The target is the VWFD domain of zonadhesin from the pig, Sus scrofa.

Target sequence: NLCSVFGDPHYRTFDGLSYRFQGRMTYTLVKTLDVLPDGVEPLVVEGRNKVYPSLTPVFLQEIIVMVYGYTVQLQAELELVVNGQKVSIPYKPNEYLQVTLRGRRLYLVTDFELVVSFNGRNNAVIAMPSTYLGLVRGLCGNYDKNKRNDFMLPNGSFTQNLLVFGNSWEVKAKEGHP

Starting minibinder, 63 residues: MSFDDFNSEDFKELQKLMDELERLYPEFVDIRRNSKSPEEYQKLMNKFDKLMEEWDKKADKVH

Backbone model:
């Protein structure tokens, strides 16, 4: 079950819904619920978009993965930053998290089979294992095998308005979150 | 831009490629996790990498 971000940008959710949302900020792509079954690792995946004044004004600039207490930034030009420090690739600090470069893409892989990849310019793919069915929210949808209800807001309600959905998942810089 | 419409032939091709990658993902995960032969691992990795490369090329056209 894959979510993809590509183009200017287009999104395809875990449930197969495709839409175009030219948000200019950082957005939550995947975020686990606050309460999870035992053994399910919490995670957040964010996409930071950048405005370009050319033909296509917005592209994905970096993917930020927060998992296992690490903050991993898969950046433009295939640069890798972990916990605020530029690191060499491959990066394998332990047996449950690694980042490799393969076929001109960065791949983050965890021991529970999360795979996040970025080509360093405009294209990301997030592979989410079935253990997370119904346990995530964000621009990648709610992962419930029903694409018709993927426009779920952070408060759990639904909208049919793309801009309301997309804007609701904006991550405020600096605020982080209280 | 009308070329960004979901009805474009390029967009439909992207959907088919993503469906194929999604079908392969469980096999990719399985082989990475177990001790299957290095040859089987390399064949699956080559197949996955080829599809990802095709997807990247097609996705660049959807601007």
């Amino acid at each position: 079950n894959l979510c993809s971000v590509f183009g200017d940008p287009h999104y395809r959710t875990f449930d197969g819904l495709s839409y175009r949302f030219q948000g200019r900020m950082t957005y939550t792509l995947v975020k686990t619920l606050d309460v999870l079954p035992d053994g399910v690792e919490p995670l957040v995946v964010e996409g930071r978009n950048k405005v370009y004044p050319s033909l296509t004004p917005v592209f994905l600039q970096e993917i930020i993965v927060m998992v296992y207490g690490y903050t991993v930034q898969l950046q433009a030009e295939l640069e890798l930053v972990v916990n605020g420090q530029k690191v060499s690739i491959p990066y394998k600090p332990n047996e449950y998290l690694q980042v490799t470069l393969r076929g001109r893409r960065l791949y983050l892989v965890t021991d529970f089979e999360l795979v996040v990849s970025f080509n360093g310019r405009n294209n990301a793919v997030i592979a989410m294992p079935s253990t997370y069915l119904g346990l995530v929210r964000g621009l990648c949808g709610n992962y419930d095998k029903n694409k018709r209800n993927d426009f779920m807001l952070p408060n759990g309600s639904f909208t049919q308005n793309l801009l309301v959905f997309g804007n609701s998942w904006e991550v405020k810089a600096k605020e982080g979150h209280p | 831009m009308s070329f960004d419409d979901f009805n474009s032939e390029d967009f439909k091709e992207l959907q088919k490629l993503m469906d194929e990658l999604e079908r392969l993902y469980p096999e990719f995960v399985d082989i990475r996790r177990n001790s299957k032969s290095p040859e089987e691992y390399q064949k699956l990795m080559n197949k996955f990498d080829k599809l990802m490369e095709e997807w990247d090329k097609k996705a660049d056209k959807v601007h």

Every structure and every effect on binding described here is a computed prediction, and none is a measurement.

## Candidate 1: W55F

The binder's W55 sits in helix 3, with no contacts we can trust, because the starting design cannot be placed reliably on the target. Would ordering W55F give me a better binder than I have now?

Yes, a far better one is predicted. The binder now settles into place, with F55 against the target's F6 and N123. A single phenyl ring probably fits this surface where tryptophan's larger double ring does not. This candidate becomes the reference, the design that new mutations are added to and compared with.

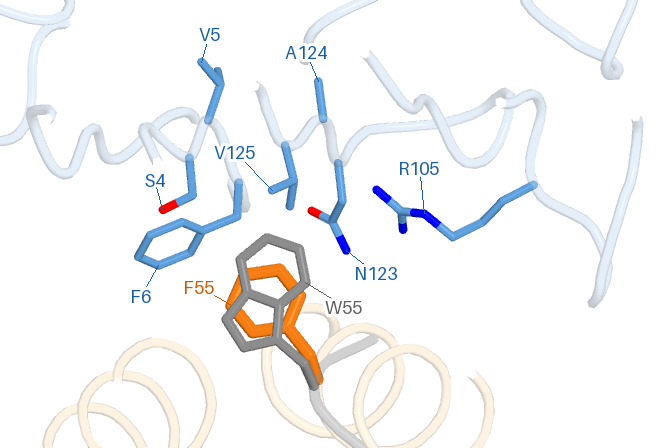
W55F, with the old side chain in gray, the new one in orange and target residues, including F6, N123 and V125, in blue. Dashes in these pictures mark polar contacts in a single prediction; the description keeps to bonds found in a majority of the models.

## Candidate 2: E22A

In binder helix 2, E22 lies against the target's N1 and L2, hydrogen-bonds to the L2 backbone and forms a salt bridge with R12. If the reference acquires E22A, which way does binding move?

Probably nowhere; the prediction stays flat. Alanine keeps only the contact with target L2, while the binder's Q15 gains contacts with target R12 and S18. The glutamate's polar bonds may be worth little, or Q15 may compensate. The reference keeps E22.

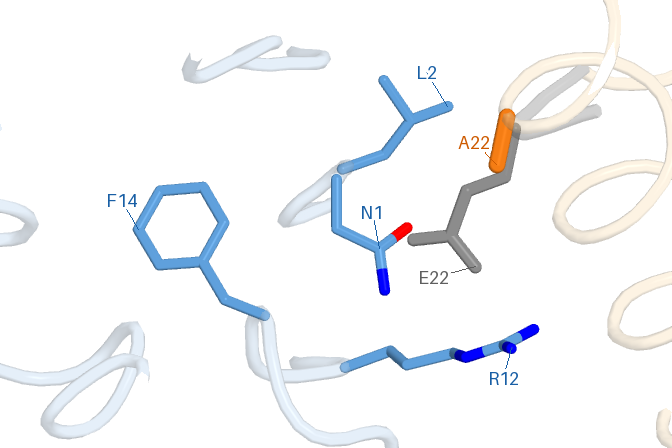
E22A beside target residues N1, L2 and R12.

## Candidate 3: M45H

M45, in binder helix 3, rests against the target's R102. Does the M45H variant show higher predicted affinity than the reference?

No, the predicted affinity is far lower, and the binder no longer has a dependable position on the target. Methionine can lie along the hydrocarbon stem of an arginine, and the more polar histidine may be a poor substitute there or within the binder's own fold. With no reliable contacts to inspect, that remains a guess. M45 stays.

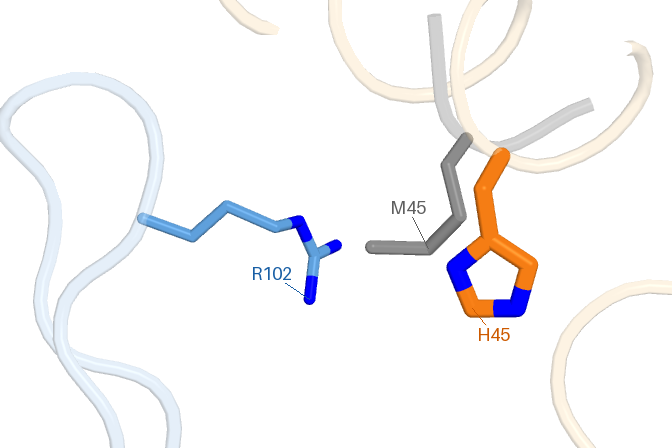
M45H next to the target's R102.

## Candidate 4: R32E

R32, in binder helix 2, only grazes the target's Q98 and V109. Should I prioritize R32E when choosing which binders to make?

No, move it down the list, since predicted binding falls. Glutamate grazes the same residues, and the binder's F28 gains a contact with target V115, so the contacts don't explain the drop. One possibility is that the reversed charge is unwelcome near the target's acidic D111 and E113. The mutation is dropped.

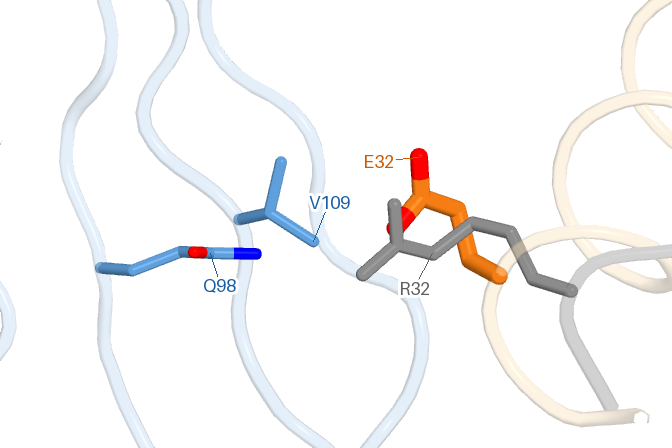
R32E with target residues Q98 and V109.

## Candidate 5: F11A

The binder's F11, in helix 2, nestles against the target's F6 and H10. I'm worried F11A might wreck binding. Should I be?

Some worry is fair, as binding is predicted to worsen. Alanine makes no lasting contact with the target, and a backbone hydrogen bond between binder Q15 and target R12 disappears too. The large ring likely covers the target's aromatic patch and steadies this end of the helix, which a methyl group cannot do. F11 is retained.

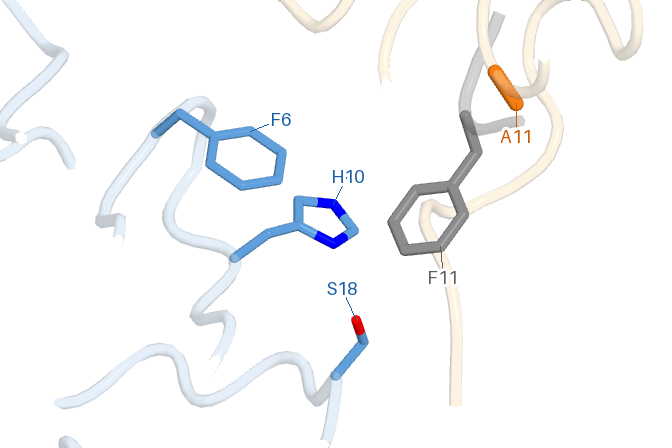
F11A near the target's F6, H10 and S18.

## Candidate 6: Y25F

Y25, in binder helix 2, touches the target's L2, A127 and M128 and hydrogen-bonds to the backbone of E113. Would ordering Y25F get me a better binder?

No, the prediction is for an equivalent one. Removing the hydroxyl removes the hydrogen bond, but the ring still lies on target L2 and A127 and now meets V115. That suggests the ring's fit on this nonpolar patch matters more than its polar tip. The reference keeps its tyrosine.

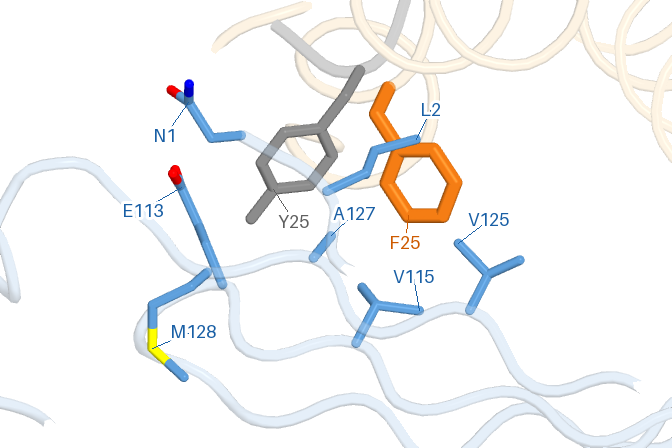
Y25F among target residues L2, E113, V115, A127 and M128.

## Candidate 7: A59G

A59, in binder helix 3, sets its methyl group against the target's F6. Supposing the reference picks up A59G, where does binding go?

Most likely it stays level, according to the prediction. Glycine merely brushes target G7, while the binder's M18 shifts from target L2 and S4 onto F6. The methyl contact appears dispensable, perhaps because other binder residues cover the same ring. The mutation is not kept.

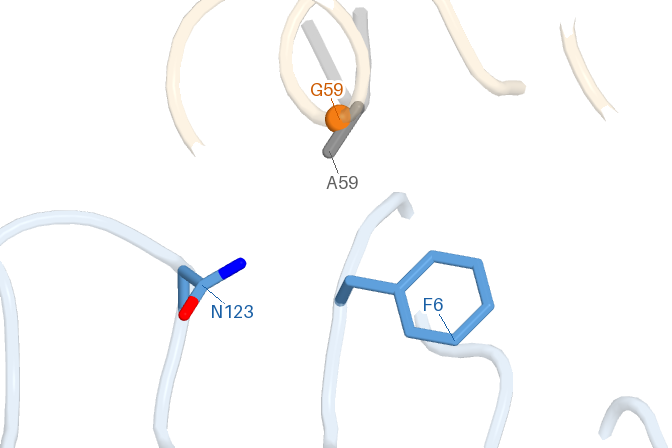
A59G beside the target's F6 and N123.

## Candidate 8: F28H

F28, in binder helix 2, has no consistent contact with the target. Is the F28H variant expected to bind more tightly than the reference?

No, its modelled affinity is diminished. Histidine does gain a hydrogen bond to the target's R102, so the interface contacts don't account for the loss. Phenylalanine may help hold the binder's own helices together, a job a smaller, polar ring would do less well. F28 remains.

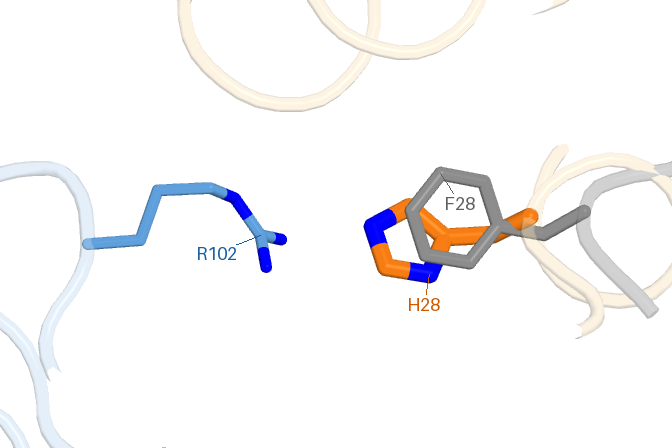
F28H with the target's R102.

## Candidate 9: L14P

The binder's L14, in helix 2, leans on the target's F6. Does L14P deserve priority among the binders I make?

No, computed binding goes down. Proline still touches target F6, but the backbone hydrogen bond between binder Q15 and target R12 is lost, and the binder's own F6 leaves target H10. Proline lacks the amide hydrogen that a helix relies on, so it plausibly distorts this stretch. The leucine stays.

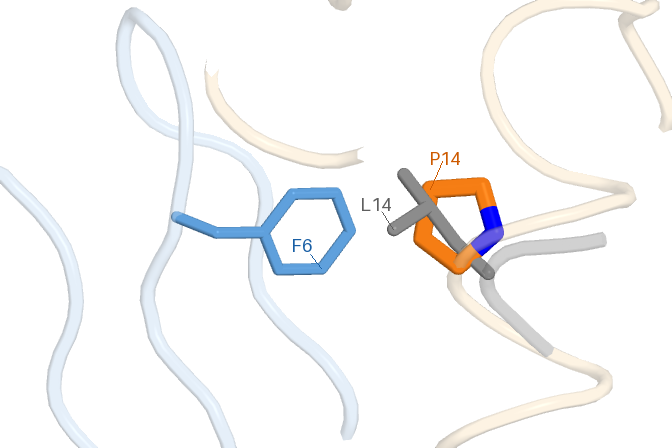
L14P against the target's F6.

## Candidate 10: A59Q

Back in helix 3, the binder's small A59 contacts just the target's F6. Should I worry that A59Q will ruin binding?

No, it seems to leave predicted binding alone. Glutamine keeps that contact and adds hydrogen bonds to the target's N122, N123 and G7 backbone, while binder D56 loses its own bond to N123. The new bonds may only repay that loss and the cost of pulling polar groups out of water. The reference is unchanged.

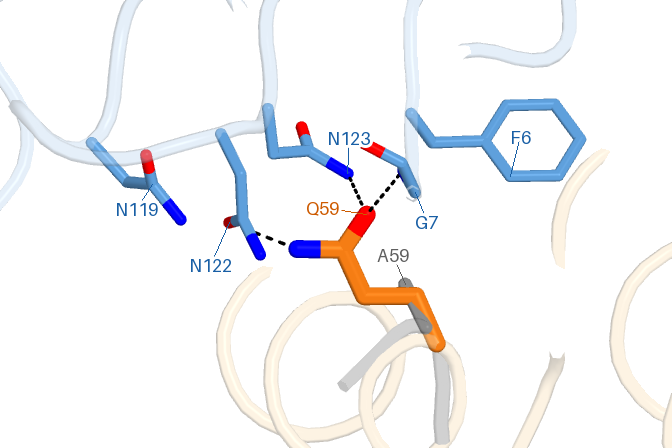
A59Q with target residues F6, G7, N122 and N123.

## Candidate 11: P26N

P26 lies within binder helix 2 and makes no persistent contact with the target. If I order P26N, do I get a better binder than the reference?

Yes, and the predicted gain is large. Asparagine itself only skims the target's N1, but other binder residues adjust: Q15 hydrogen-bonds to target S18, R32 bonds to the backbone of target D111, and M18 moves onto target F6.

The Q15 and M18 changes also appear in candidates that bring no gain, so they are unlikely to be the whole story. More plausibly, removing a proline relieves strain in the helix that carries much of the interface. P26N joins W55F in the new reference.

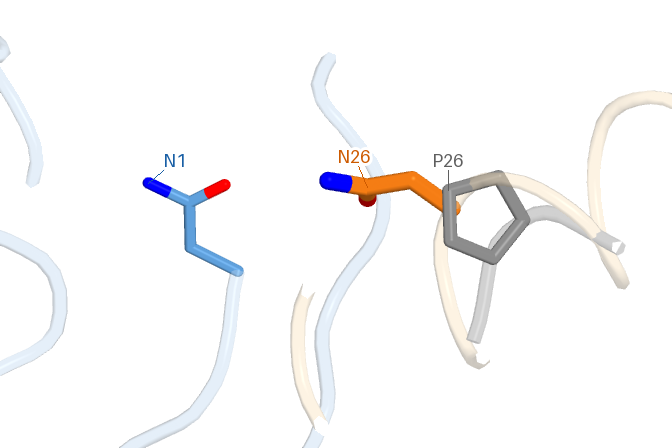
P26N near the target's N1.

## Candidate 12: V62I

V62, in the binder's C-terminal tail, lightly touches the target's G7 and H10. Were the new reference to acquire V62I, in which direction would binding move?

Probably neither, as the computed result is about the same. The larger isoleucine makes firmer contact with target F6 and H10, while binder R32 loses its bond to target D111. Extra packing from a presumably mobile tail may count for little. V62 is kept.

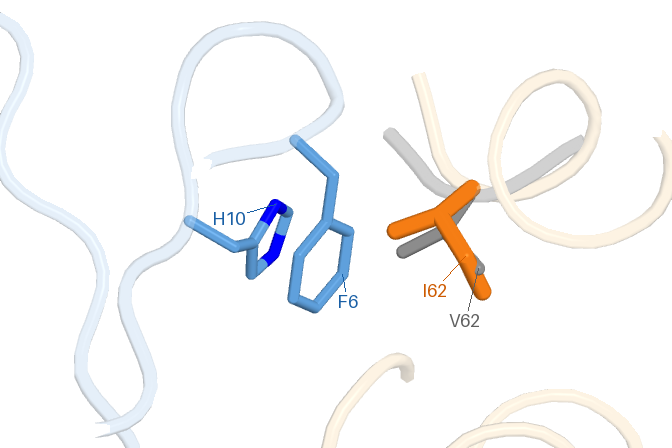
V62I beside target residues F6 and H10.

## Candidate 13: H63N

The binder's chain ends at H63, which makes glancing contact with the target's D8, H10 and R20. Does H63N enhance affinity over the reference?

No, the predicted affinity is comparable. Asparagine finds no regular partner on the target, and elsewhere the binder's F6 reaches target R20. The terminal histidine seems to contribute little, so giving up its contacts costs little. The reference stands.

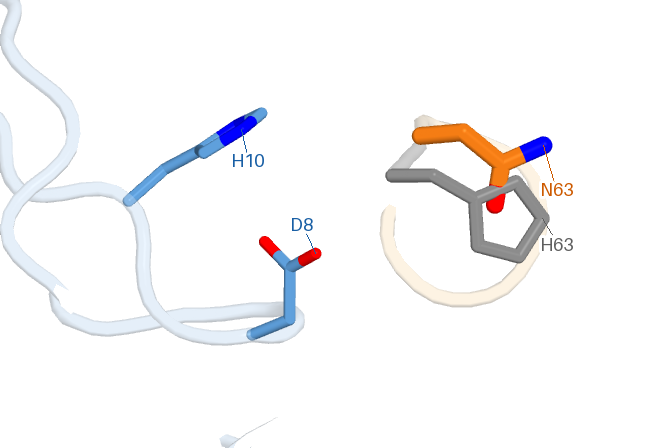
H63N with the target's D8 and H10.

## Candidate 14: D19G

D19, in binder helix 2, forms a salt bridge with the target's R12. Should D19G go near the top of my list to make?

No, binding is expected to fall. Glycine loses the salt bridge, and the backbone hydrogen bond from binder Q15 to target R12 goes with it. Farther away, binder D56 parts from target R121. Both the missing charge and glycine's tendency to loosen helices could be responsible, and this mutation cannot separate them. D19 stays.

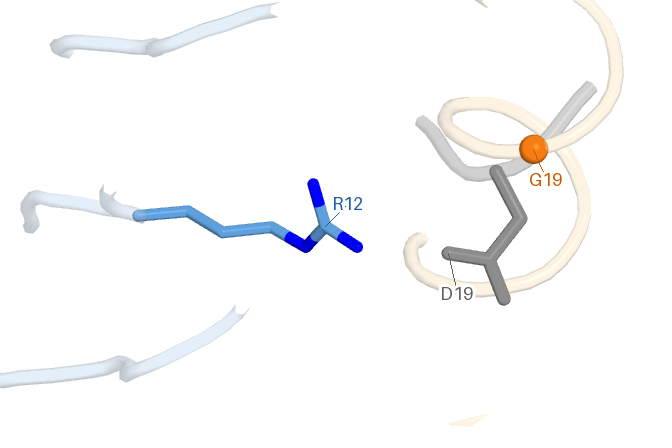
D19G next to the target's R12.

## Candidate 15: A59T

In the current reference, A59 of binder helix 3 still rests on the target's F6. I'm nervous that A59T could spoil binding. Is that justified?

No, modelled binding holds steady. Threonine keeps the contact and adds a hydrogen bond to target N123, while the binder's R32 and D56 lose their links to target D111 and R121, respectively. As with glycine and glutamine, the position appears tolerant without offering a gain. Alanine remains.

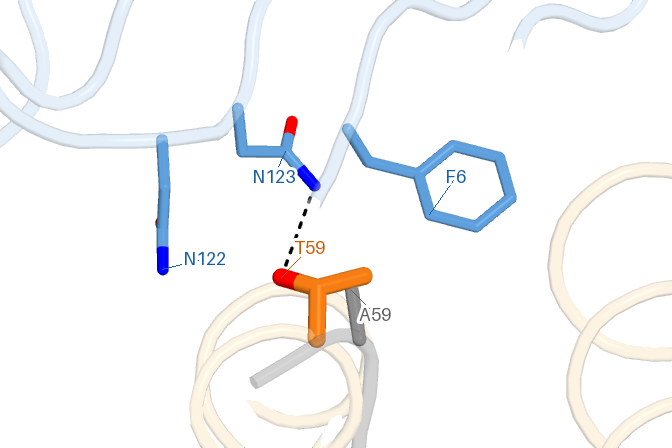
A59T among target residues F6, N122 and N123.

## Candidate 16: M45F

M45, in binder helix 3, now only brushes the target's R102. Would an order for M45F bring me a better binder?

No, just an equivalent one, by prediction. The ring lies against target R102, and the binder's N46 and D49 gain hydrogen bonds to target R102 and Y107, respectively. Since phenylalanine is tolerated, histidine's trouble here was more likely polarity than ring shape, although the two were tried on different references. M45F is not adopted.

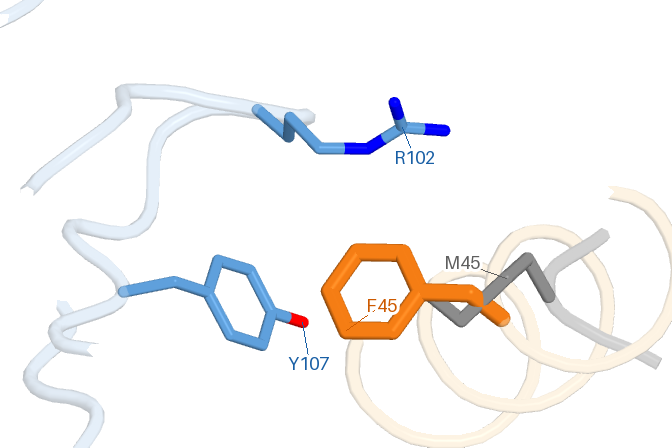
M45F beside the target's R102 and Y107.

## What this target wants

The best design overall is candidate 11, which carries W55F and P26N. It is predicted to bind far better than the start, with a confidently modelled interface.

Final sequence: MSFDDFNSEDFKELQKLMDELERLYNEFVDIRRNSKSPEEYQKLMNKFDKLMEEFDKKADKVH

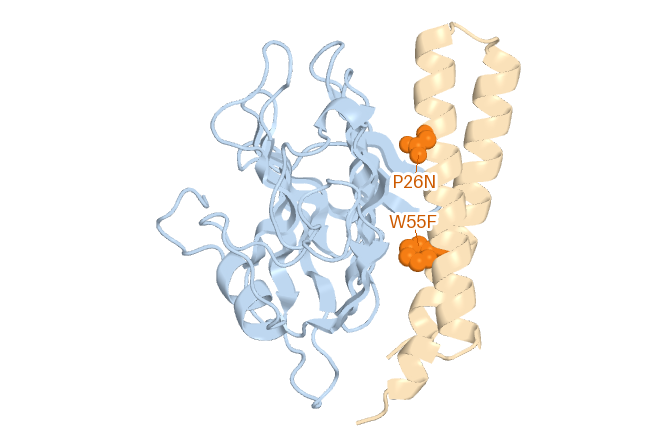
The final complex, with the target in pale blue, the binder in pale orange and the side chains from W55F and P26N as orange spheres.

The predictions favor a binder that lays two helices across the target's strands and surrounds the target's F6 with nonpolar side chains, here L14, M18, F55 and A59. Binder position 55 does much better with phenylalanine than tryptophan, and position 11 does better with phenylalanine than alanine. A second patch, around the target's L2 and A127, accepts either tyrosine or phenylalanine from binder position 25.

Around that center, the predictions favor complementary charges. The binder's D19 pairs with target R12 and its R32 with target E113, and the replacement tried at each weakens predicted binding. The binder's D49, D56 and D60 meet the target's R102, R105 and R121, though no mutation tests them.

The modelled results argue against proline at binder positions 14 and 26 and glycine at 19, probably because helix 2 needs to stay regular. They also favor nonpolar side chains over histidine at 28 and 45. Binder positions 22, 59, 62 and 63 tolerate the changes tried, but extra contacts at 59 and 62 bring no predicted gain. The large improvements appear to come from a ring of suitable size at the center and an unstrained helix beside it.